Side-chain recognition between a minibinder and a plant importin domain

The target was an importin N-terminal domain-containing protein from Euphyllophyta, and the sequence used may represent just one domain of it. The site was a mostly helical surface with an adjoining loop, where nonpolar side chains lay among polar and charged ones.

Target sequence: MAFSSADLLAVCGLLEKALSQDESLRKPAESALTAGENNPGFCSLLLEIMASKDINVNSSARWLASVYLKNNINHCWRVRRDSPVTDEEKSYVRNKLLDLIREENSQIAVQLALVICKIARFDYPKEW

Starting binder, 77 residues: MKINLEAFELTSQNPSSGERLTVFAPAATVEDDDGEYIVAVGLVPRDDDEEEYRREMRELMARVERKARRYVEEEEQ

Co-folded model of the target and the binder:
Amino acid sequence: MAFSSADLLAVCGLLEKALSQDESLRKPAESALTAGENNPGFCSLLLEIMASKDINVNSSARWLASVYLKNNINHCWRVRRDSPVTDEEKSYVRNKLLDLIREENSQIAVQLALVICKIARFDYPKEW
Amino acid sequence: MKINLEAFELTSQNPSSGERLTVFAPAATVEDDDGEYIVAVGLVPRDDDEEEYRREMRELMARVERKARRYVEEEEQ
Repeated sequence: MAFSSADLLAVCGLLEKALSQDESLRKPAESALTAGENNPGFCSLLLEIMASKDINVNSSARWLASVYLKNNINHCWRVRRDSPVTDEEKSYVRNKLLDLIREENSQIAVQLALVICKIARFDYPKEW
Repeated sequence: MKINLEAFELTSQNPSSGERLTVFAPAATVEDDDGEYIVAVGLVPRDDDEEEYRREMRELMARVERKARRYVEEEEQ
């Protein structure tokens, strides 16, 4: 999609900092993650992190990615002039989500179901 | 608080294999004066065993409803 491996690593780093008990690390990371939804491709990037099977991506970061993904959908999925989420990205996300239904981590699996249902409430049945 | 049960039967196609996948996705919406909250617990992929698929659908719907009722009970305390 419209993001690089460097983008992926940068957002993983932000998620790890947002999980920190150190407020000087956590607060700026939370702010950057919230602002990130204005960037095209952020939705897809969060999904890649949530879906990551890389042993170096811990489950707390995957869970937190799902939280920001749900927020991104709530704010950006409706059609509006400035939406950073294109129809192409929506199609990619819908198809990718269903590829991930065999998730073994039960906490992540619940988040996957929530994300899918949030999108379905917008897109079912015409677009999905 | 009002609980509304919904279910979606979603289909996608795997871009690599071309395989089509259908998934049952139940949800509950809890509505109050402040807005709505959505509850989900899981998904059921459709397979060749239609009887097993229907059984899993019923079980998952029951789980979603129970989770929604627990949410309402906790909020009303």

The structures described here, and every gain, loss or absence of change, were estimated by computation and not measured.

The binder faced the site with three strands and a loop. Its Phe8 and Leu10 lay against target Ala120 and Tyr124, its Leu21 and Val23 covered target Leu98 and Ile101, and its Glu6 and Glu36 formed salt bridges with target Arg121. Throughout, residues numbered below 78 belong to the binder and those above 90 to the target. Each step was compared with the working design, the best obtained up to that point.

1. In the L10F + V41R variant, predicted binding was far weaker than in the starting design. Leu10, on the first strand, had nestled against target Ala120, Tyr124 and Trp128; phenylalanine exchanged Ala120 for Ile116. Arg41, on the third strand, only grazed Val110. The binder shifted, and Leu21 and Val23 lost their hold on Leu98, suggesting that the added bulk was poorly accommodated. The pair was dropped.

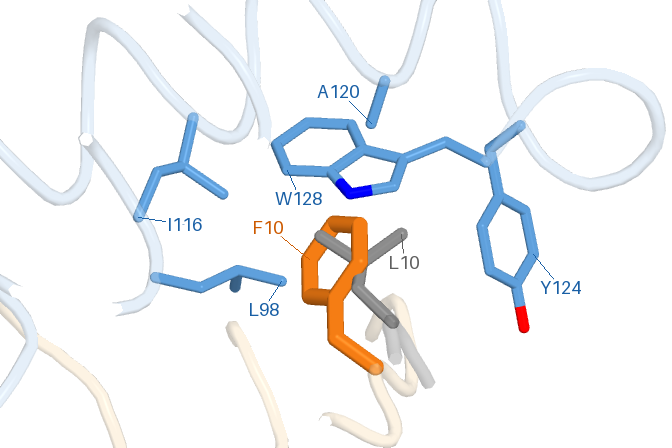
L10F beside target Ile116, Ala120, Tyr124 and Trp128, with the old side chain gray, the new one orange and target residues blue. In every panel, a dashed line is a polar contact in that particular model; only those that persist from model to model count as bonds in the text.

2. For F8Y + A25E, predicted binding fell steeply, and the pair was discarded. No reliable arrangement of the complex emerged. Phe8 had rested against target Cys117, Ala120, Arg121 and Tyr124, while Ala25, on the second strand, had brushed Ile116 and Cys117. Either a hydroxyl or a carboxylate could be costly to bury in such largely nonpolar surroundings.

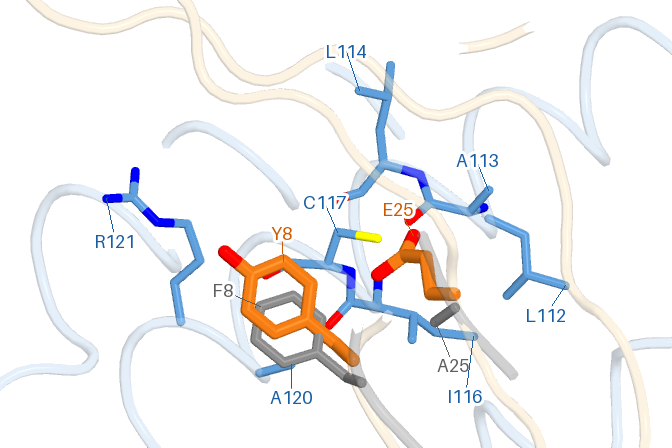
F8Y + A25E laid onto the earlier pose, near target Ile116, Cys117, Ala120 and Arg121.

3. As for V23P + V39L, the binder was predicted to bind far worse, and could not be placed with confidence. Val23 had covered target Leu98 and Ile101, whereas Val39 had scarcely reached Leu114. Proline lacks a backbone amide hydrogen and may have disrupted the second strand. Both valines were retained.

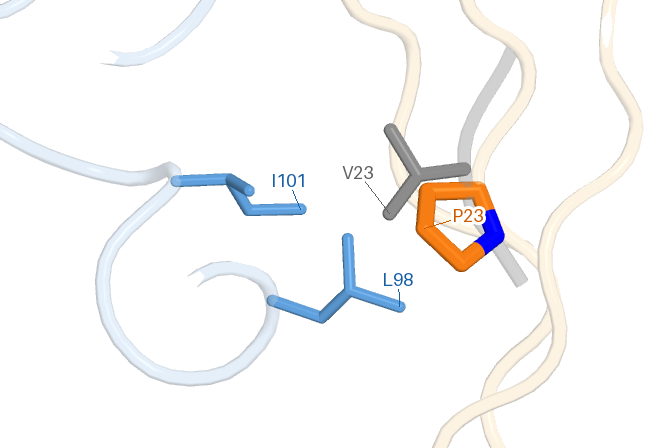
V23P with target Leu98 and Ile101.

4. The expectation for L10F + S12P was much weaker binding, and the complex was left without a dependable geometry. Ser12 had sat against target Asn95 and Leu98. Proline there might have distorted the first strand, but its effect could not be separated from that of enlarging Leu10. Neither was kept.

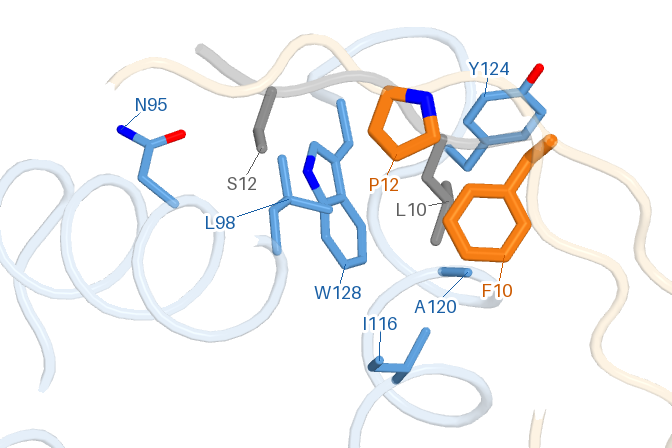
L10F + S12P with target Asn95, Leu98, Tyr124 and Trp128.

5. On assessment, F8H + E9D fell far short of the working design in predicted binding and was set aside. Its placement was uncertain. Glu9 had only skimmed target Tyr124, so the likelier cause was replacing the well-embedded Phe8 ring with a smaller, more polar one.

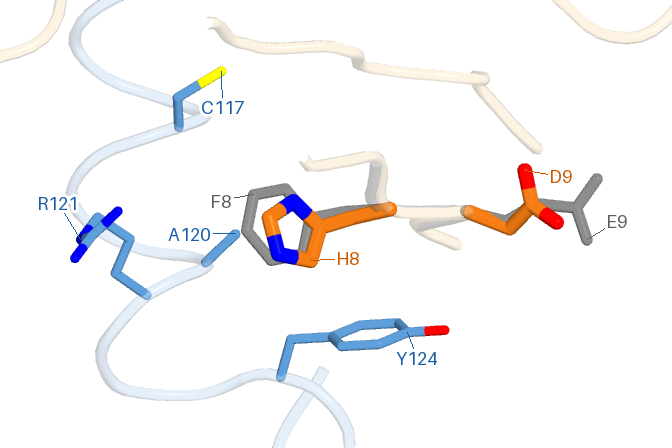
F8H + E9D with target Cys117, Ala120, Arg121 and Tyr124.

6. In the S12T + A25K variant, the modelled association was far weaker, with no trustworthy pose. Threonine added a branch where Ser12 met target Asn95 and Leu98, and lysine introduced a long, charged chain near Ile116 and Cys117. Either charge at position 25 had now accompanied a large loss, perhaps because space there was tight and nonpolar. The pair was dropped.

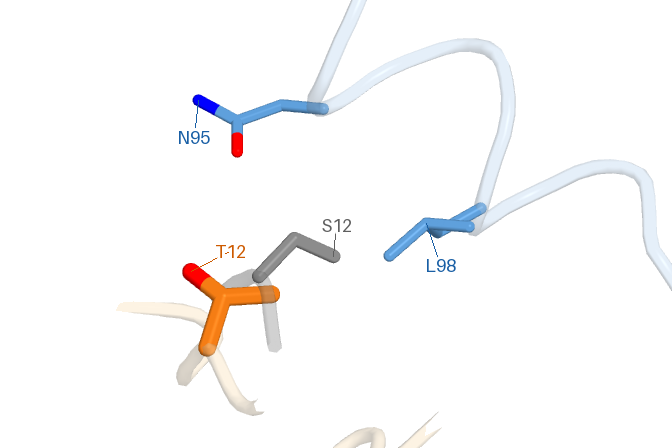
S12T laid onto the earlier pose, beside target Asn95 and Leu98.

7. With T29Q + A40Y, computed binding dropped sharply. Gln29 made a hydrogen bond to target Arg121, which threonine had hardly reached, and the Thr11 backbone gained one to Trp128. However, Ala40 had fitted against Ala113 and Leu114, whereas tyrosine found no stable contact, and Ala27 lost Cys117. The ring was probably too large for the alanine's place. The starting design stood.

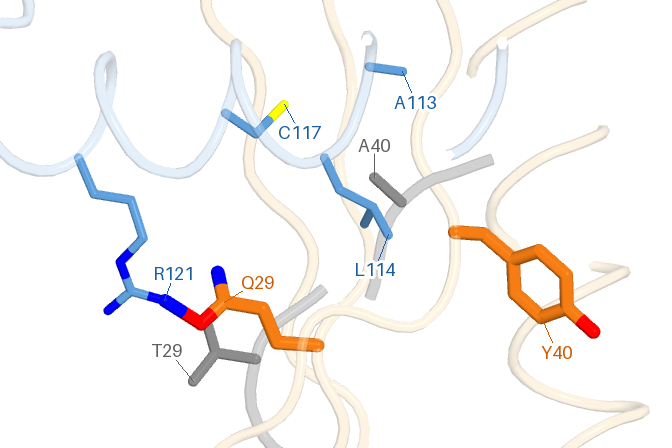
A40Y + T29Q with target Ala113, Leu114, Cys117 and Arg121.

8. As for L10H + L21M, predicted binding ended up much worse, and no pose was convincing. Histidine brought polarity to the Leu10 position beside target Tyr124 and Trp128, while flexible methionine replaced the second-strand leucine over Leu98 and Ile101. Either might have loosened the nonpolar fit, and both leucines stayed.

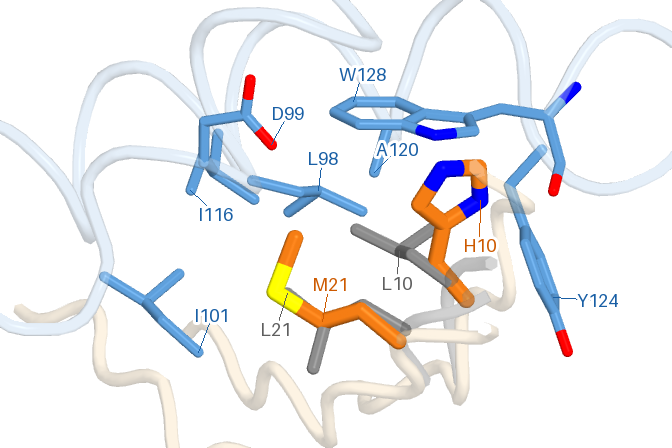
L10H + L21M laid onto the earlier pose, near target Leu98, Ile101, Tyr124 and Trp128.

9. P15L + A27L was expected to strengthen binding, and became the working design. In the loop after the first strand, Pro15 had just reached target Asp99; leucine also made light contact with Tyr92 and Asn95. On the second strand, Leu27 kept the alanine's contact with Cys117 and extended to Arg121. Both plausibly covered additional surface, although their contributions were not separated.

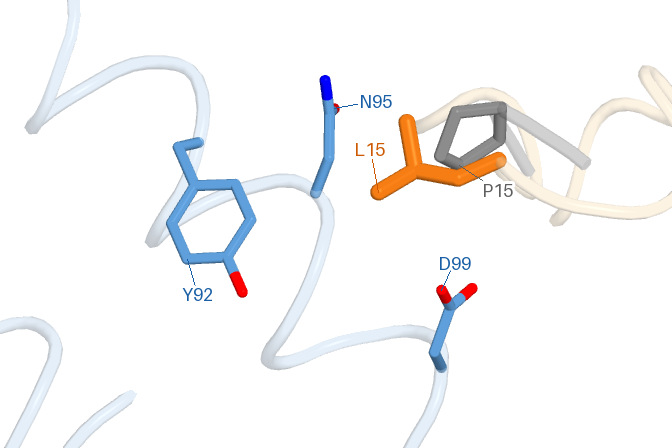
P15L with target Tyr92, Asn95 and Asp99.

10. When assessed, T29S + V41A roughly matched the working design in predicted binding and was not adopted. Ser29 grazed target Arg121 as threonine had, and Ala41 kept a faint contact with Val110 while losing one with Ala113. Trimming these marginal side chains apparently cost little.

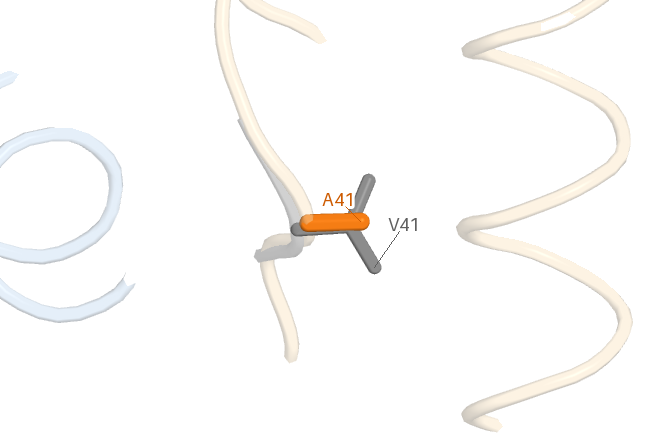
V41A, with no target residue near enough to be drawn.

11. In the N14S + S16E variant, predicted binding was stronger, and both substitutions were carried forward. Ser14 preserved the asparagine's hydrogen bond to target Asp99, and the Leu15 backbone gained another. Val41 settled against Ala113 and Leu114, while Leu21 lost Ile101, Ile38 lost Arg121 and Ala40 lost Ala113. Glu16 came lightly against the like-charged Asp99, where serine had made no lasting contact, so the benefit more plausibly came from a repositioned loop.

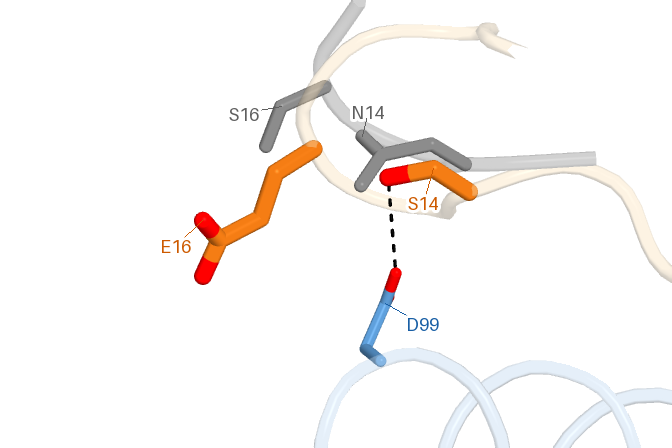
N14S + S16E with target Asp99.

12. For A7S + Q13P, computed binding rose, and this variant became the working design. Pro13 lay against target Asn95, which glutamine had only brushed. Ser7 gave up the alanine's slight contact with Tyr124, and Val41 lost contact with Cys117. Near the end of the first strand, proline may have both supplied a compact contact surface and steadied the approach to the loop.

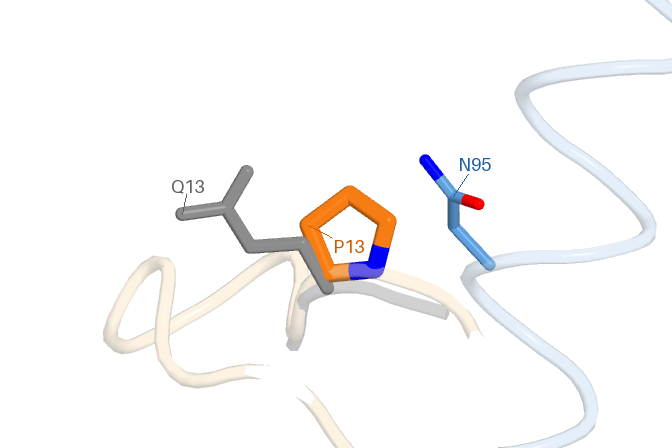
Q13P with target Asn95.

13. As for L15F + L43F, the binder was predicted to bind worse, so both loop leucines were retained. Leu15 by now lay against target Tyr92, Asn95 and Lys96; phenylalanine kept only Tyr92 and the backbone hydrogen bond to Asp99. Phe43 held Ile101 but lost Ala113 and Ile116. Val23 and Pro45 also left Ile101, although Leu21 gained Arg102. Flat rings seemed to fit less well than branched chains.

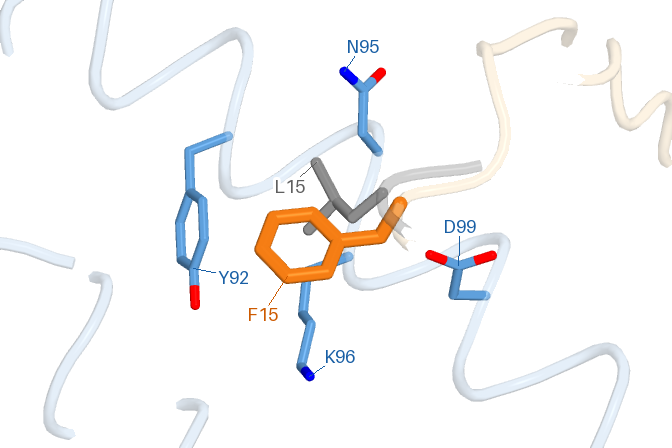
L15F with target Tyr92, Asn95, Lys96 and Asp99.

14. The forecast for E9D + L10K was a severe weakening of binding, and no reliable complex was obtained. Aspartate shortened a peripheral side chain, while lysine put a charge where Leu10 had met target Ala120, Tyr124 and Trp128. Burial of that charge was the more probable difficulty. The pair was discarded.

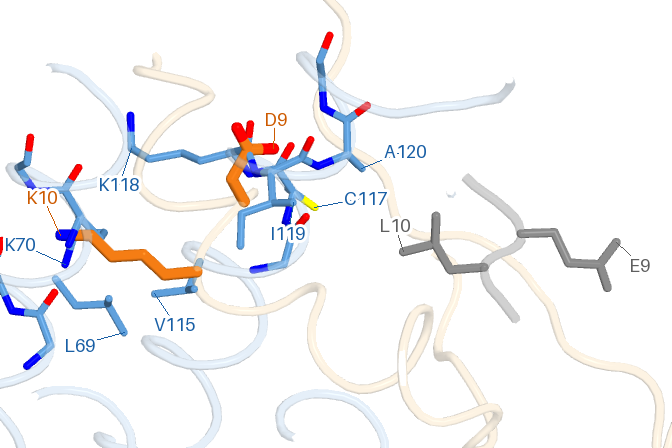
L10K + E9D laid onto the earlier pose, near target Ile116, Cys117, Ala120 and Arg121.

15. On assessment, E6R + L21I performed much like the working design in predicted binding and did not replace it. Ile21 kept the leucine's contacts with target Leu98 and Asp99. Arg6 exchanged a salt bridge for a like charge close to Arg121. The contacts did not explain why this was tolerated.

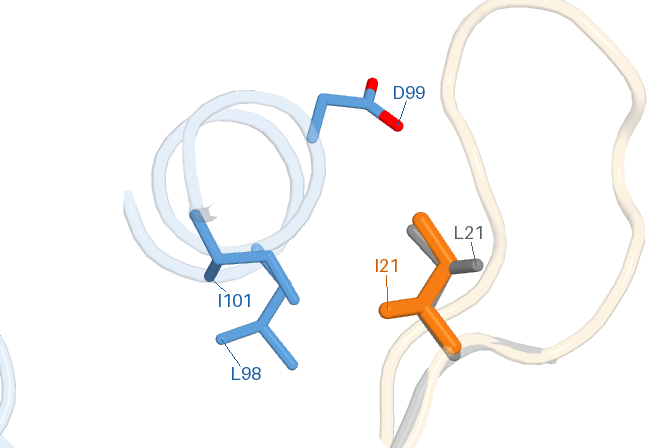
L21I with target Leu98, Asp99 and Ile101.

16. In the L10F + S14D variant, the computed association was far weaker. Phe10 kept the leucine's partners and added target Leu98 and Ile116, but Phe8 lost Cys117 and Ser12 parted from Asn95. Asp14 lost the hydrogen bond to Asp99, as might be expected between carboxylates. The extra contacts, including some at Leu21 and Ala40, apparently did not compensate, and the pair was dropped.

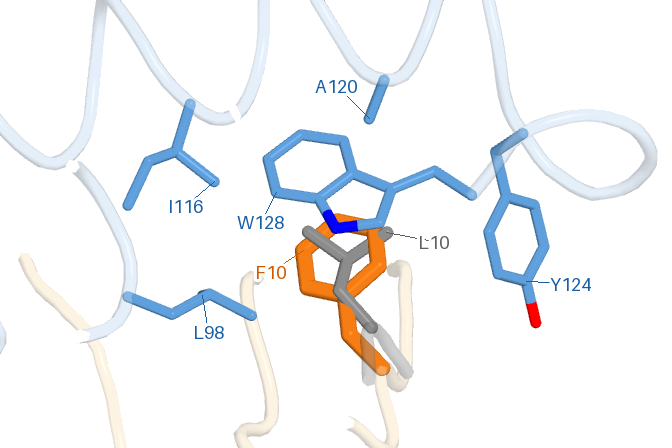
L10F with target Leu98, Ile116, Ala120, Tyr124 and Trp128.

17. With L10H + E16R, predicted binding declined greatly. His10 touched target Leu98 and Trp128 and hydrogen-bonded to the latter's backbone, but abandoned Ala120 and Tyr124. Arg16 made a backbone hydrogen bond to Asp99. Meanwhile, Phe8 moved from Cys117 and Arg121 toward Ile116 and Trp128, suggesting that the new bonds came at the price of a displaced first strand. Neither substitution was kept.

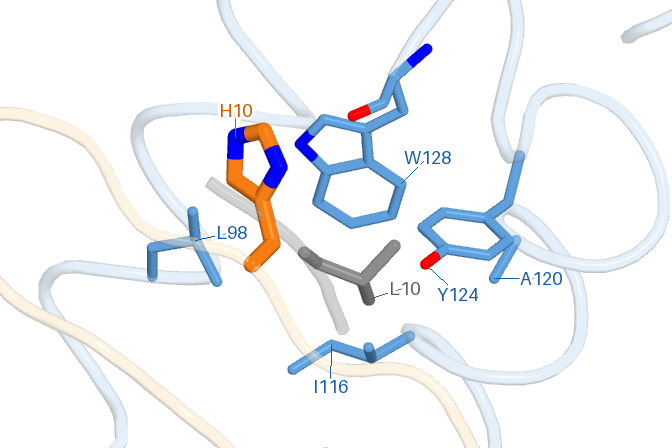
L10H with target Leu98, Ala120, Tyr124 and Trp128.

18. As for E6Q + L21F, predicted binding ended up worse, and the working design stood. Gln6 lost the salt bridge to target Arg121, and Phe21 kept Leu98 but not Asp99. Ser14 lost its hydrogen bond to Asp99, and Leu15 moved from Tyr92 toward Asp99. Since arginine had been tolerated at position 6, disturbance by the ring was the likelier explanation.

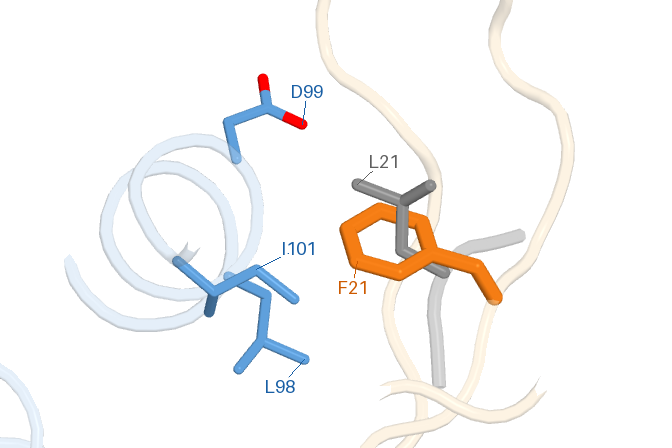
L21F with target Leu98, Asp99 and Ile101.

19. T29D + L43W was expected to weaken binding greatly, and left the pose unresolved. Asp29 offered a complementary charge near target Arg121, but tryptophan was probably too bulky for the place Leu43 had filled among Ile101, Ala113 and Ile116, consistent with the contacts lost by phenylalanine. The pair was discarded.

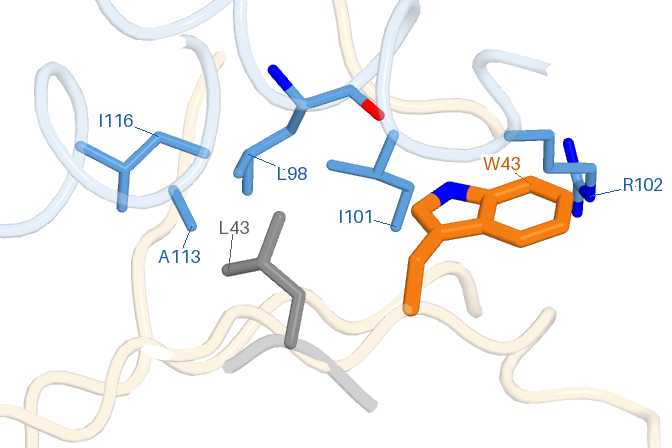
L43W laid onto the earlier pose, near target Ile101, Ala113 and Ile116.

The best design overall was that of step 12, carrying A7S + Q13P + N14S + P15L + S16E + A27L. Its predicted binding was far better than that of the starting design, and its interface was modelled with confidence.

Final binder: MKINLESFELTSPSLESGERLTVFAPLATVEDDDGEYIVAVGLVPRDDDEEEYRREMRELMARVERKARRYVEEEEQ

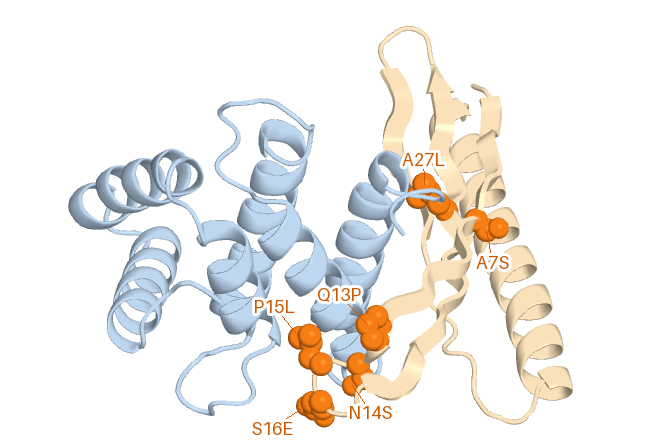
The whole final complex, with the target pale blue, the binder pale orange and side chains that differ from the start shown as orange spheres.

Because substitutions came in pairs, preferences at single positions remained inferences. The predictions favored a closely fitted nonpolar center: binder Phe8 against target Cys117, Ala120, Arg121 and Tyr124, and Leu10 against Ala120, Tyr124 and Trp128. Every variant that replaced either fared far worse. They also favored branched aliphatic chains at binder positions 21, 23 and 43, over the target patch around Leu98, Ile101 and Ile116, and leucine at 27 against Cys117 and Arg121.

At the polar edge, the predictions favored binder Ser12 and Pro13 against target Asn95, a neutral hydrogen-bonding side chain at 14 for Asp99, and Leu15 lying along Tyr92, Asn95 and Lys96 with its backbone bonded to Asp99. Binder Glu6 and Glu36 paired with target Arg121, although the Glu6 bridge appeared dispensable, and positions 29 and 41 tolerated smaller residues when tried at step 10. The predictions disfavored variants with aromatic rings at 10, 15, 21, 40 or 43, charges at 10 or 25, aspartate at 14, or proline at 12 or 23. Added hydrogen bonds did not rescue variants that lost their nonpolar fit.